Substitutions in an antibody Fv against a Ktedonobacter antibiotic biosynthesis monooxygenase

Target monooxygenase: MLIRIWHGRIASENLTNYLRRLRIDCSQQYRQARGNRGLQILCRQDGDAQALEVHSFWNTQADPQACIATYDLYQPETQKDLLLEAPYVVLYELAMEADLGHYHAMHSTQAHTHD

Starting Fv, heavy and light variable domains: VH: QVQLQESGPGLVKPSETLSLTCTVSGGSSSSDDIYVGWIRQPPGKGLEWIGSIFDDGRAYYNPSLKSRVTISVDTSKNQFSLKMNSMTAADTAVYYCARMNVDDDEDDFFYVIIRLEYWGQGTLVTVSS VL: QSALTQPPSVSGAPGQRVAISCTGSSANINRGADVHWYQQLPRTAPKLLIYGNNKRASGVPDRFSGSQSGTSASLVITGLQPEDEADYFCQSYIAGGRTDVFGTGTKVTVL

A model of the two together, with the target as the first chain:
């Protein structure tokens, strides 16, 4: 599995509007992209800024760059006044993972909800 | 209530440039995600998407038309413009503008459902030889 | 220009069931696709009927229903009525881009 991480920073005052635009863009680009296995958006407050990460998950044979025609919505040219710094992307190969369902119920016999 | 009105010339000479304007009124004042599509329909034929634009100026185009189409927005007037160069008789059509509605997807809350819910009446553009 | 294929026409008597197919490829109709349906009466603008594969727009009778499976979508009209005689278009996004694609259109004739 490949993990593509887009990194950006915005002013905290713009977070709600920026996340709304990301959901529209994700619905247009990632939902139907061949080989996409999922998407997460992470934010962390840092003073008056929000550090954003868009994690997308892909089959190992997929090419996320070719499948995401217009990830440019996070590019400075079209959204300069919303991004505090130049965004960047890092691509990872997933080396290891654990089933999170095993860790959230320490004393529970509940079955995992993963299907 | 959302309303859309197309305006512009009904007659264009061959090789000249079409300019149409769509004025959008009504709707939620808290939304900055106004998305307007331009669609055309030649007489007796189907619908063809020309391009779409957000109110922040991001535009997307039908690849077959991209070389001669420009879509723009004036957010101070809620006006969306279509410019199409090098008009020919094949471009004779009814031209529509339509506004996107954006809803949460009840089955997957992360995503939204995007649809062309509000349409203008359309304007016939004839390219006379 | 359209990537979505619809039958050119379908017909039925009043009260019958008709179905309109909308066939794409895995690039534009898949498990994550949103397929929309429009009704166009003669000399009028298209009107949204079904959005998000199976949700009826406001004021649309429950005899209209939509579904999506594999690379195809379907609009079903039960209890066909004379006022249902119109052109019907499906719409979907092209995967990997921000382009809308319409179906080729289907004329429904009420016999």
């Amino acid at each position: 599995m490949l993990i593509r991480i887009w990194h950006g920073r915005i002013a905290s005052e713009n977070l709600t509007n920026y996340l709304r635009r990301l959901r529209i863009d994700c619905s247009q680009q990632y939902r139907q992209a061949r080989g996409n296995r999922g998407l997460q958006i992470l934010c962390r407050q840092d003073g008056d800024a929000q550090a954003l990460e868009v994690h997308s998950f892909w089959n190992t044979q997929a090419d996320p760059q070719a499948c995401i025609a217009t990830y440019d919505l996070y590019q400075p040219e079209t959204q300069k006044d919303l991004l505090l710094e130049a965004p960047y992307v890092v691509l990872y190969e997933l080396a290891m993972e654990a089933d999170l369902g095993h860790y959230h119920a320490m004393h529970s016999t509940q079955a995992h909800t993963h299907d | 209530q959302v309303q859309l009105q197309e305006s512009g010339p009904g007659l264009v000479k061959p090789s000249e440039t079409l300019s149409l304007t769509c004025t959008v009124s009504g709707g939620s004042s808290s939304s900055d995600d106004i998305y307007v599509g331009w669609i055309r329909q030649p007489p007796g034929k189907g619908l063809e998407w020309i391009g779409s634009i957000f109110d922040d100026g991001r535009a997307y185009y039908n690849p077959s038309l991209k070389s001669r189409v420009t879509i723009s927005v004036d957010t101070s007037k809620n006006q969306f413009s279509l410019k199409m160069n090098s008009m020919t008789a094949a471009d004779t059509a009814v031209y529509y503008c339509a506004r996107m509605n954006v809803d949460d997807d009840e089955d997957d809350f992360f995503y939204v459902i995007i649809r062309l819910e509000y349409w203008g009446q359309g304007t016939l553009v004839t390219v006379s030889s | 220009q359209s990537a979505l294929t619809q039958p050119p026409s379908v017909s039925g008597a009043p009260g019958q069931r008709v179905a309109i197919s909308c066939t794409g490829s895995s690039a534009n109709i898949n498990r994550g696709a949103d397929v929309h349906w429009y009704q166009q009466l003669p000399r009028t603008a298209p009107k949204l009927l079904i959005y998000g594969n199976n949700k009826r727009a406001s004021g649309v009778p429950d005899r209209f229903s939509g579904s999506q499976s594999g690379t195809s979508a379907s609009l079903v009209i039960t209890g066909l009525q004379p006022e249902d005689e119109a052109d019907y278009f499906c719409q979907s996004y092209i995967a990997g881009g921000r382009t809308d694609v319409f179906g080729t259109g289907t004329k429904v004739t009420v016999l």

All structures and binding outcomes here were computed, and none was measured. Numbering runs sequentially along each chain, and antibody residues are labelled heavy or light.

The site centred on a helical stretch of the target from R20 to Q32. In the starting model, heavy-chain carboxylates paired with target R20, R21, R23 and R31, and heavy F110 reached target L39 and I41 on a neighbouring strand. The light chain met the far end of the stretch, at target Q29, R31 and Q32. Each mutant was made from and compared with the reference, meaning the best design up to that point.

1. Light G96R replaced a CDR-L3 glycine that only grazed target Q29. The substitution was predicted to be beneficial, and the mutant became the reference. The arginine lay against target T70, while light Y93 and A95 picked up contacts across target Q28, Q29 and Q32. With no salt bridge from the new side chain, the gain probably came from its reach and a better seated loop.

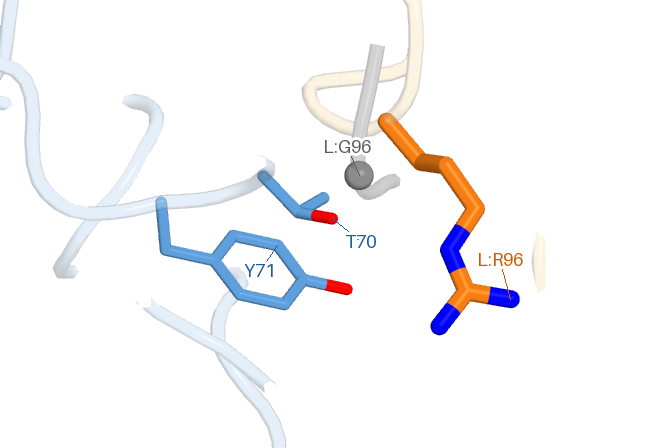
Light G96R near target T70 and Y71, with the old binder laid onto the new pose, the old side chain gray, the new one orange and target residues blue. In every panel, a dashed line is a polar contact in that particular model; the text goes by what most predictions agree on, which may be fewer bonds.

2. Heavy D55N/light A95Y changed a CDR-H2 aspartate that formed a salt bridge with target R21, and a CDR-L3 alanine that touched target Q29 and Q32, with a backbone hydrogen bond to the latter. The pair was expected to reduce affinity and was dropped. The asparagine held no stable contact. The tyrosine rested on target Q28 and Q32 without the backbone bond, and light D34 lost its salt bridge to target R31. Either the missing charge or the added bulk could have been responsible.

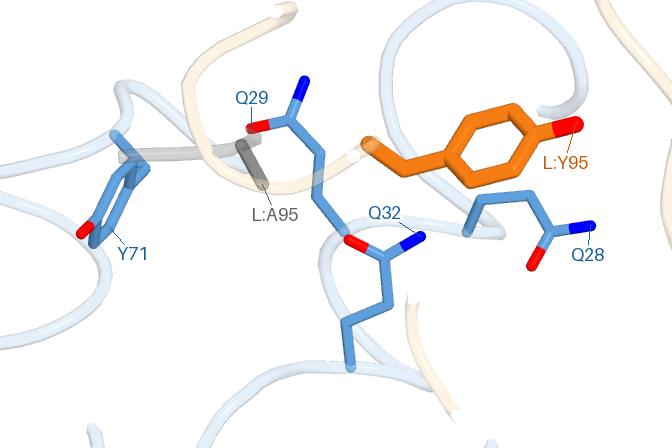
Light A95Y with target Q28, Q29, Q32 and Y71.

3. Light G32N/A33T enlarged two CDR-L1 residues, the glycine just brushing target R31 and Q32 and the alanine just brushing target Q32. Together they were predicted to enhance affinity, and both were carried forward. The asparagine lay against target R31 and hydrogen-bonded to its backbone, the threonine packed against target Q32, and heavy Y60 gained a hydrogen bond to target D72. Modest polar side chains seem to have filled slack at the helix end, although their separate contributions were unknown.

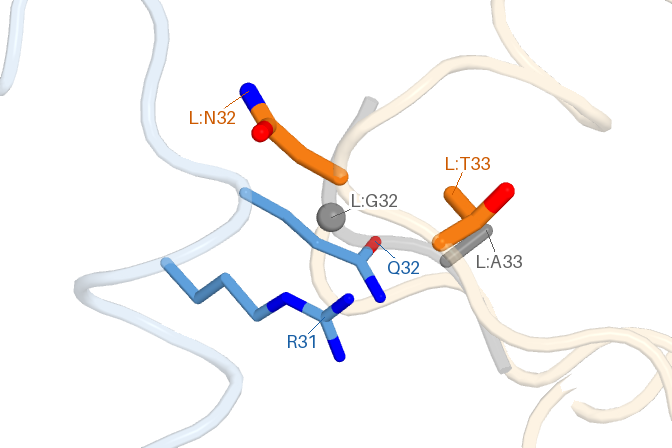
Light G32N/A33T with target R31 and Q32.

4. Heavy D105E lengthened a CDR-H3 aspartate that had no persistent target contact in the reference. The change was predicted to be neutral and was not kept. The glutamate found no partner either, as might be expected for the same charge at an unengaged position. Heavy F110 lost contacts with target R23 and S27, perhaps offset by heavy F109 settling against R23.

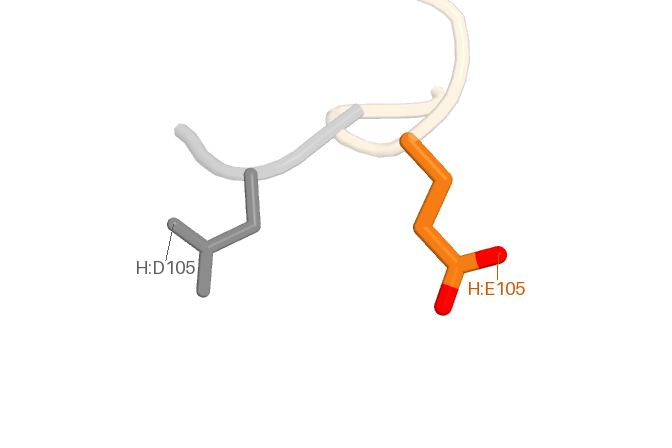
Heavy D105E, with the old binder laid onto the new pose and no target residue near enough to draw.

5. Light N32Q added a methylene to the asparagine that touched target R31 and bonded to its backbone. This was predicted to be deleterious, so the asparagine stayed. The glutamine still hydrogen-bonded to target R31 and also touched target Q32, but distant contacts disappeared: heavy D55 with target R21, heavy Y60 with target D72, and light R96 with target T70. Accommodating the longer amide may have disturbed the fit elsewhere.

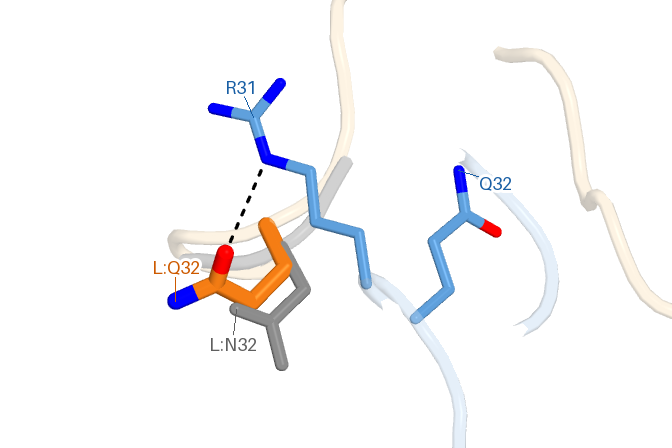
Light N32Q with target R31 and Q32.

6. Heavy V102I altered a CDR-H3 valine that sat against target I24. Affinity was expected to stay about the same, and the reference stood. Isoleucine made the same contact and nothing else changed, suggesting that the extra carbon found little more to bury.

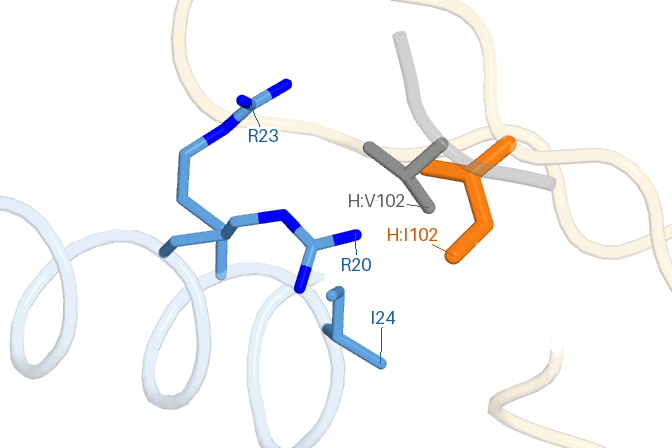
Heavy V102I with target R20, R23 and I24.

7. Light R98L removed a CDR-L3 arginine that formed a salt bridge with target D72, hydrogen-bonded to the backbones of target D25 and D72, and lay along target Q29. The prediction was strongly deleterious, and the mutant was discarded. Leucine made no lasting contact, and the links from heavy D55, Y60 and V102 to the target went too. A guanidinium can serve a carboxylate and backbone carbonyls at once, which a shorter hydrocarbon cannot do.

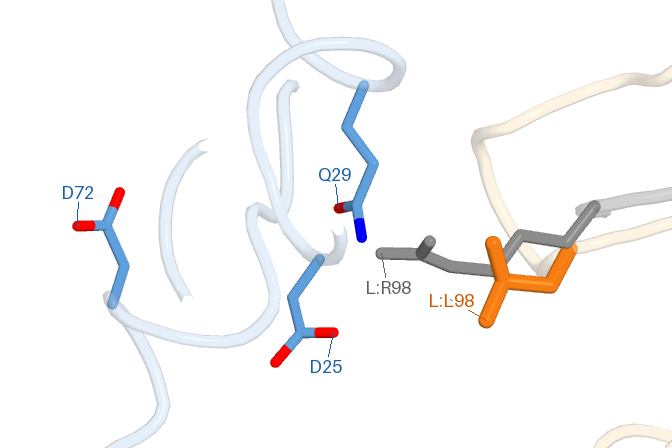
Light R98L with target D25, Q29 and D72.

8. Heavy F110Y added a hydroxyl to the CDR-H3 ring that contacted target R23, S27, L39 and I41, at a residue also making a backbone hydrogen bond to R23. It was predicted to be neutral, and phenylalanine was retained. The tyrosine only skimmed target R23 and S27, perhaps because its hydroxyl suited the nonpolar strand residues poorly. New contacts from heavy M100 to target I24 and heavy I114 to target Q28 may have compensated.

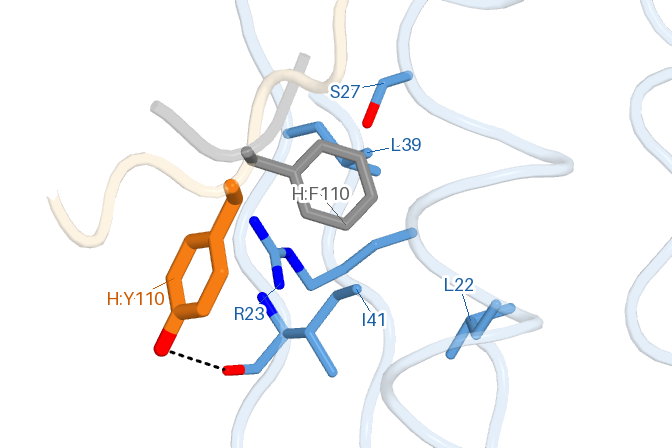
Heavy F110Y with target L22, R23, S27, L39 and I41.

9. Light R98T put a small polar residue in place of the arginine engaging target D25, Q29 and D72. It was expected to reduce affinity sharply and was set aside. Threonine did not hold onto the target, the pose shifted, and light Y93 and A95 lost backbone hydrogen bonds to target Q32 and Q29, respectively. Taken with the leucine mutant, this suggested that the position needed arginine's length and positive charge.

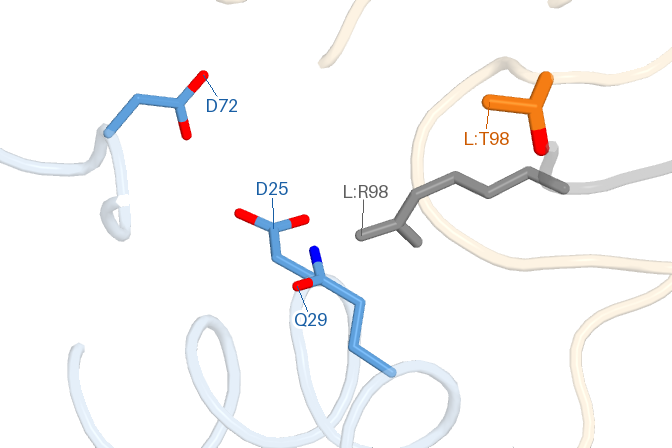
Light R98T with target D25, Q29 and D72.

10. Heavy V112L extended a CDR-H3 valine that touched target R23 and made backbone hydrogen bonds to target S27 and Q28. Predicted to be beneficial, this mutant became the reference. Leucine preserved those interactions and also reached target I24. Heavy I114 joined it there, and light R98 gained a salt bridge to target D25. Fuller nonpolar cover of the target isoleucine was the likely benefit.

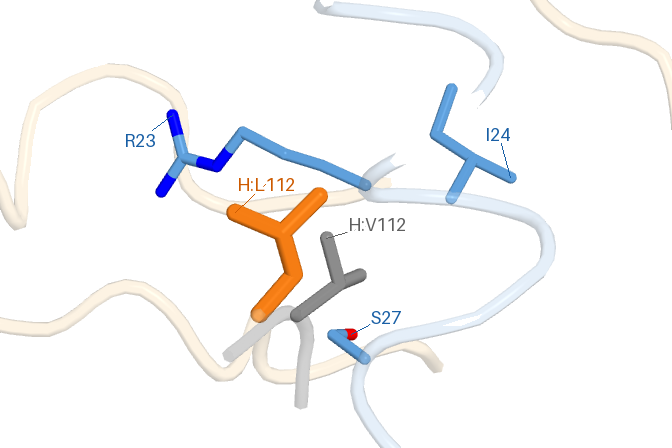
Heavy V112L with target R23, I24 and S27.

11. Light Y93Q replaced a CDR-L3 tyrosine that lay on target Q28, hydrogen-bonded to target Q29 and made a backbone hydrogen bond to target Q32. The substitution was predicted to be severely deleterious and was not adopted. The complex could not be modelled reliably, so no new contacts could be assigned. Glutamine can also hydrogen-bond, which hinted that the ring's shape and rigidity mattered.

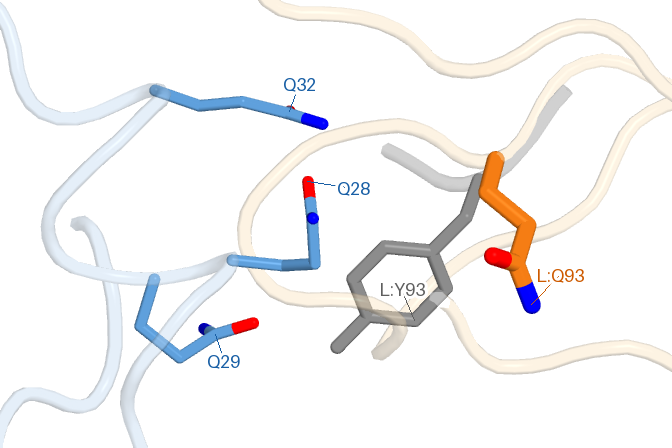
Light Y93Q with target Q28, Q29 and Q32, the mutant laid onto the earlier design's pose.

12. Light N32E introduced a charge at the asparagine that bonded to the backbone of target R31 and by now touched both R31 and target Q32. A large reduction in affinity was expected, and the reference was unchanged. The glutamate formed no salt bridge with target R31, instead engaging target Q32 and Y71 in a shifted pose, while heavy F110 lost its hold on target R23. Like glutamine, it was probably too long, and its carboxylate could not donate a hydrogen bond to a backbone carbonyl.

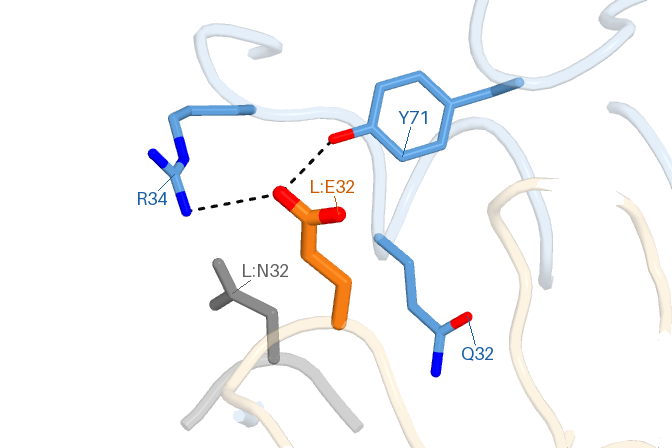
Light N32E with target Q32, R34 and Y71, the old binder laid onto the new pose.

13. Heavy S31D/D105E changed a CDR-H1 serine and the CDR-H3 aspartate, neither in regular contact with the target. The combination was predicted to be deleterious and was left behind. Neither new carboxylate found a partner, the pose moved, and heavy F110 lost contact with target R23 and I41. The earlier neutral result for heavy D105E cast suspicion on heavy S31D, but that result came from a different reference, and the cause remained unclear.

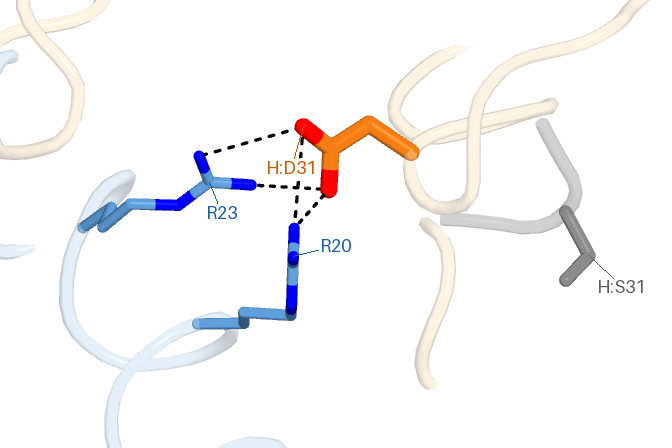
Heavy S31D with target R20 and R23, the old binder laid onto the new pose.

14. Light A57P replaced a CDR-L2 alanine that made no sustained contact with the target. It was expected to enhance affinity and entered the reference. The proline also stayed clear of the target, and the contacts did not explain the gain. Stiffening of the local backbone was one possibility.

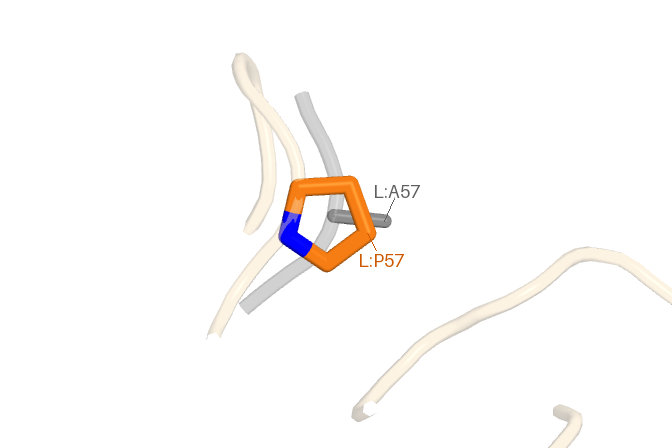
Light A57P, with no target residue near enough to draw.

15. Light A95D placed a carboxylate at the alanine that nestled against target Q29 and Q32 and made backbone hydrogen bonds to each. The mutant was predicted to be strongly deleterious and was rejected. No dependable pose emerged. Such a close approach probably left little room for a larger side chain or for water around a charge, in keeping with the backbone bond lost in the tyrosine mutant.

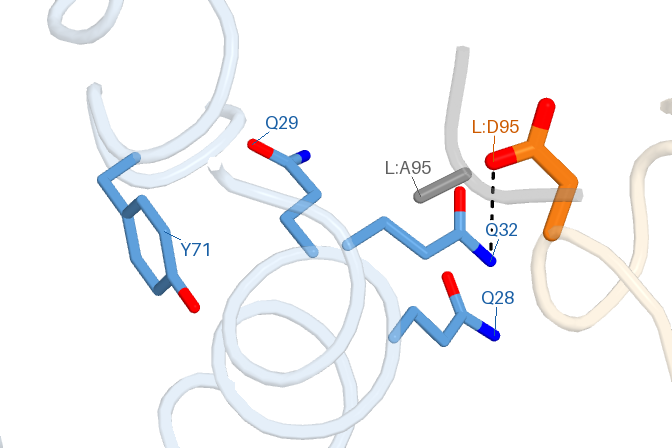
Light A95D with target Q28, Q29, Q32 and Y71.

16. Heavy L112Q made a polar residue of the leucine that covered target R23 and I24 and formed backbone hydrogen bonds to target S27 and Q28. This was expected to reduce affinity greatly, so leucine remained. Glutamine still touched target R23 and I24, but the backbone bonds were lost. An amide against this nonpolar surface probably cost desolvation and unsettled the loop, which both valine and leucine had held in place.

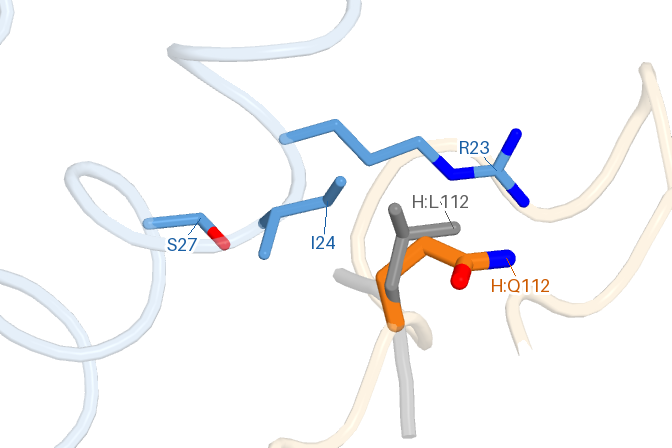
Heavy L112Q with target R23, I24 and S27.

The best design was the mutant from step 14, carrying heavy V112L and light G32N/A33T/A57P/G96R. It was predicted to bind far better than the starting Fv, with a confidently modelled interface.

Final Fv: VH: QVQLQESGPGLVKPSETLSLTCTVSGGSSSSDDIYVGWIRQPPGKGLEWIGSIFDDGRAYYNPSLKSRVTISVDTSKNQFSLKMNSMTAADTAVYYCARMNVDDDEDDFFYLIIRLEYWGQGTLVTVSS VL: QSALTQPPSVSGAPGQRVAISCTGSSANINRNTDVHWYQQLPRTAPKLLIYGNNKRPSGVPDRFSGSQSGTSASLVITGLQPEDEADYFCQSYIARGRTDVFGTGTKVTVL

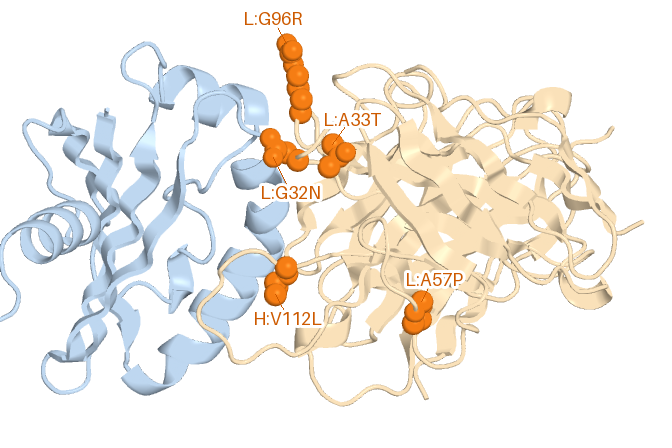
The whole final complex, with the target pale blue, the binder pale orange and side chains that differ from the start as orange spheres.

The predictions favored a binder that gripped the target helix with nonpolar CDR-H3 residues at one end and closely fitted light-chain loops at the other. Light 98 needed arginine for the acidic site at target D25 and D72, light 93 needed its tyrosine against target Q28, Q29 and Q32, and light 95 did best as a small, uncharged alanine. Asparagine at light 32, paired with threonine at light 33, suited the helix end, and arginine at light 96 extended the interface to target T70 and Y71. Heavy 112 called for an aliphatic side chain over target R23 and I24, preferably leucine. Heavy F110 supplied the contact with target L39 and I41, although tyrosine was tolerated, and proline at light 57 was favored for reasons the interface did not reveal.

The predictions argued against removing light R98 or Y93, lengthening light N32, charging light A95 or making heavy 112 polar. Despite the target's many arginines, no mutant with an added negative charge was predicted to be beneficial.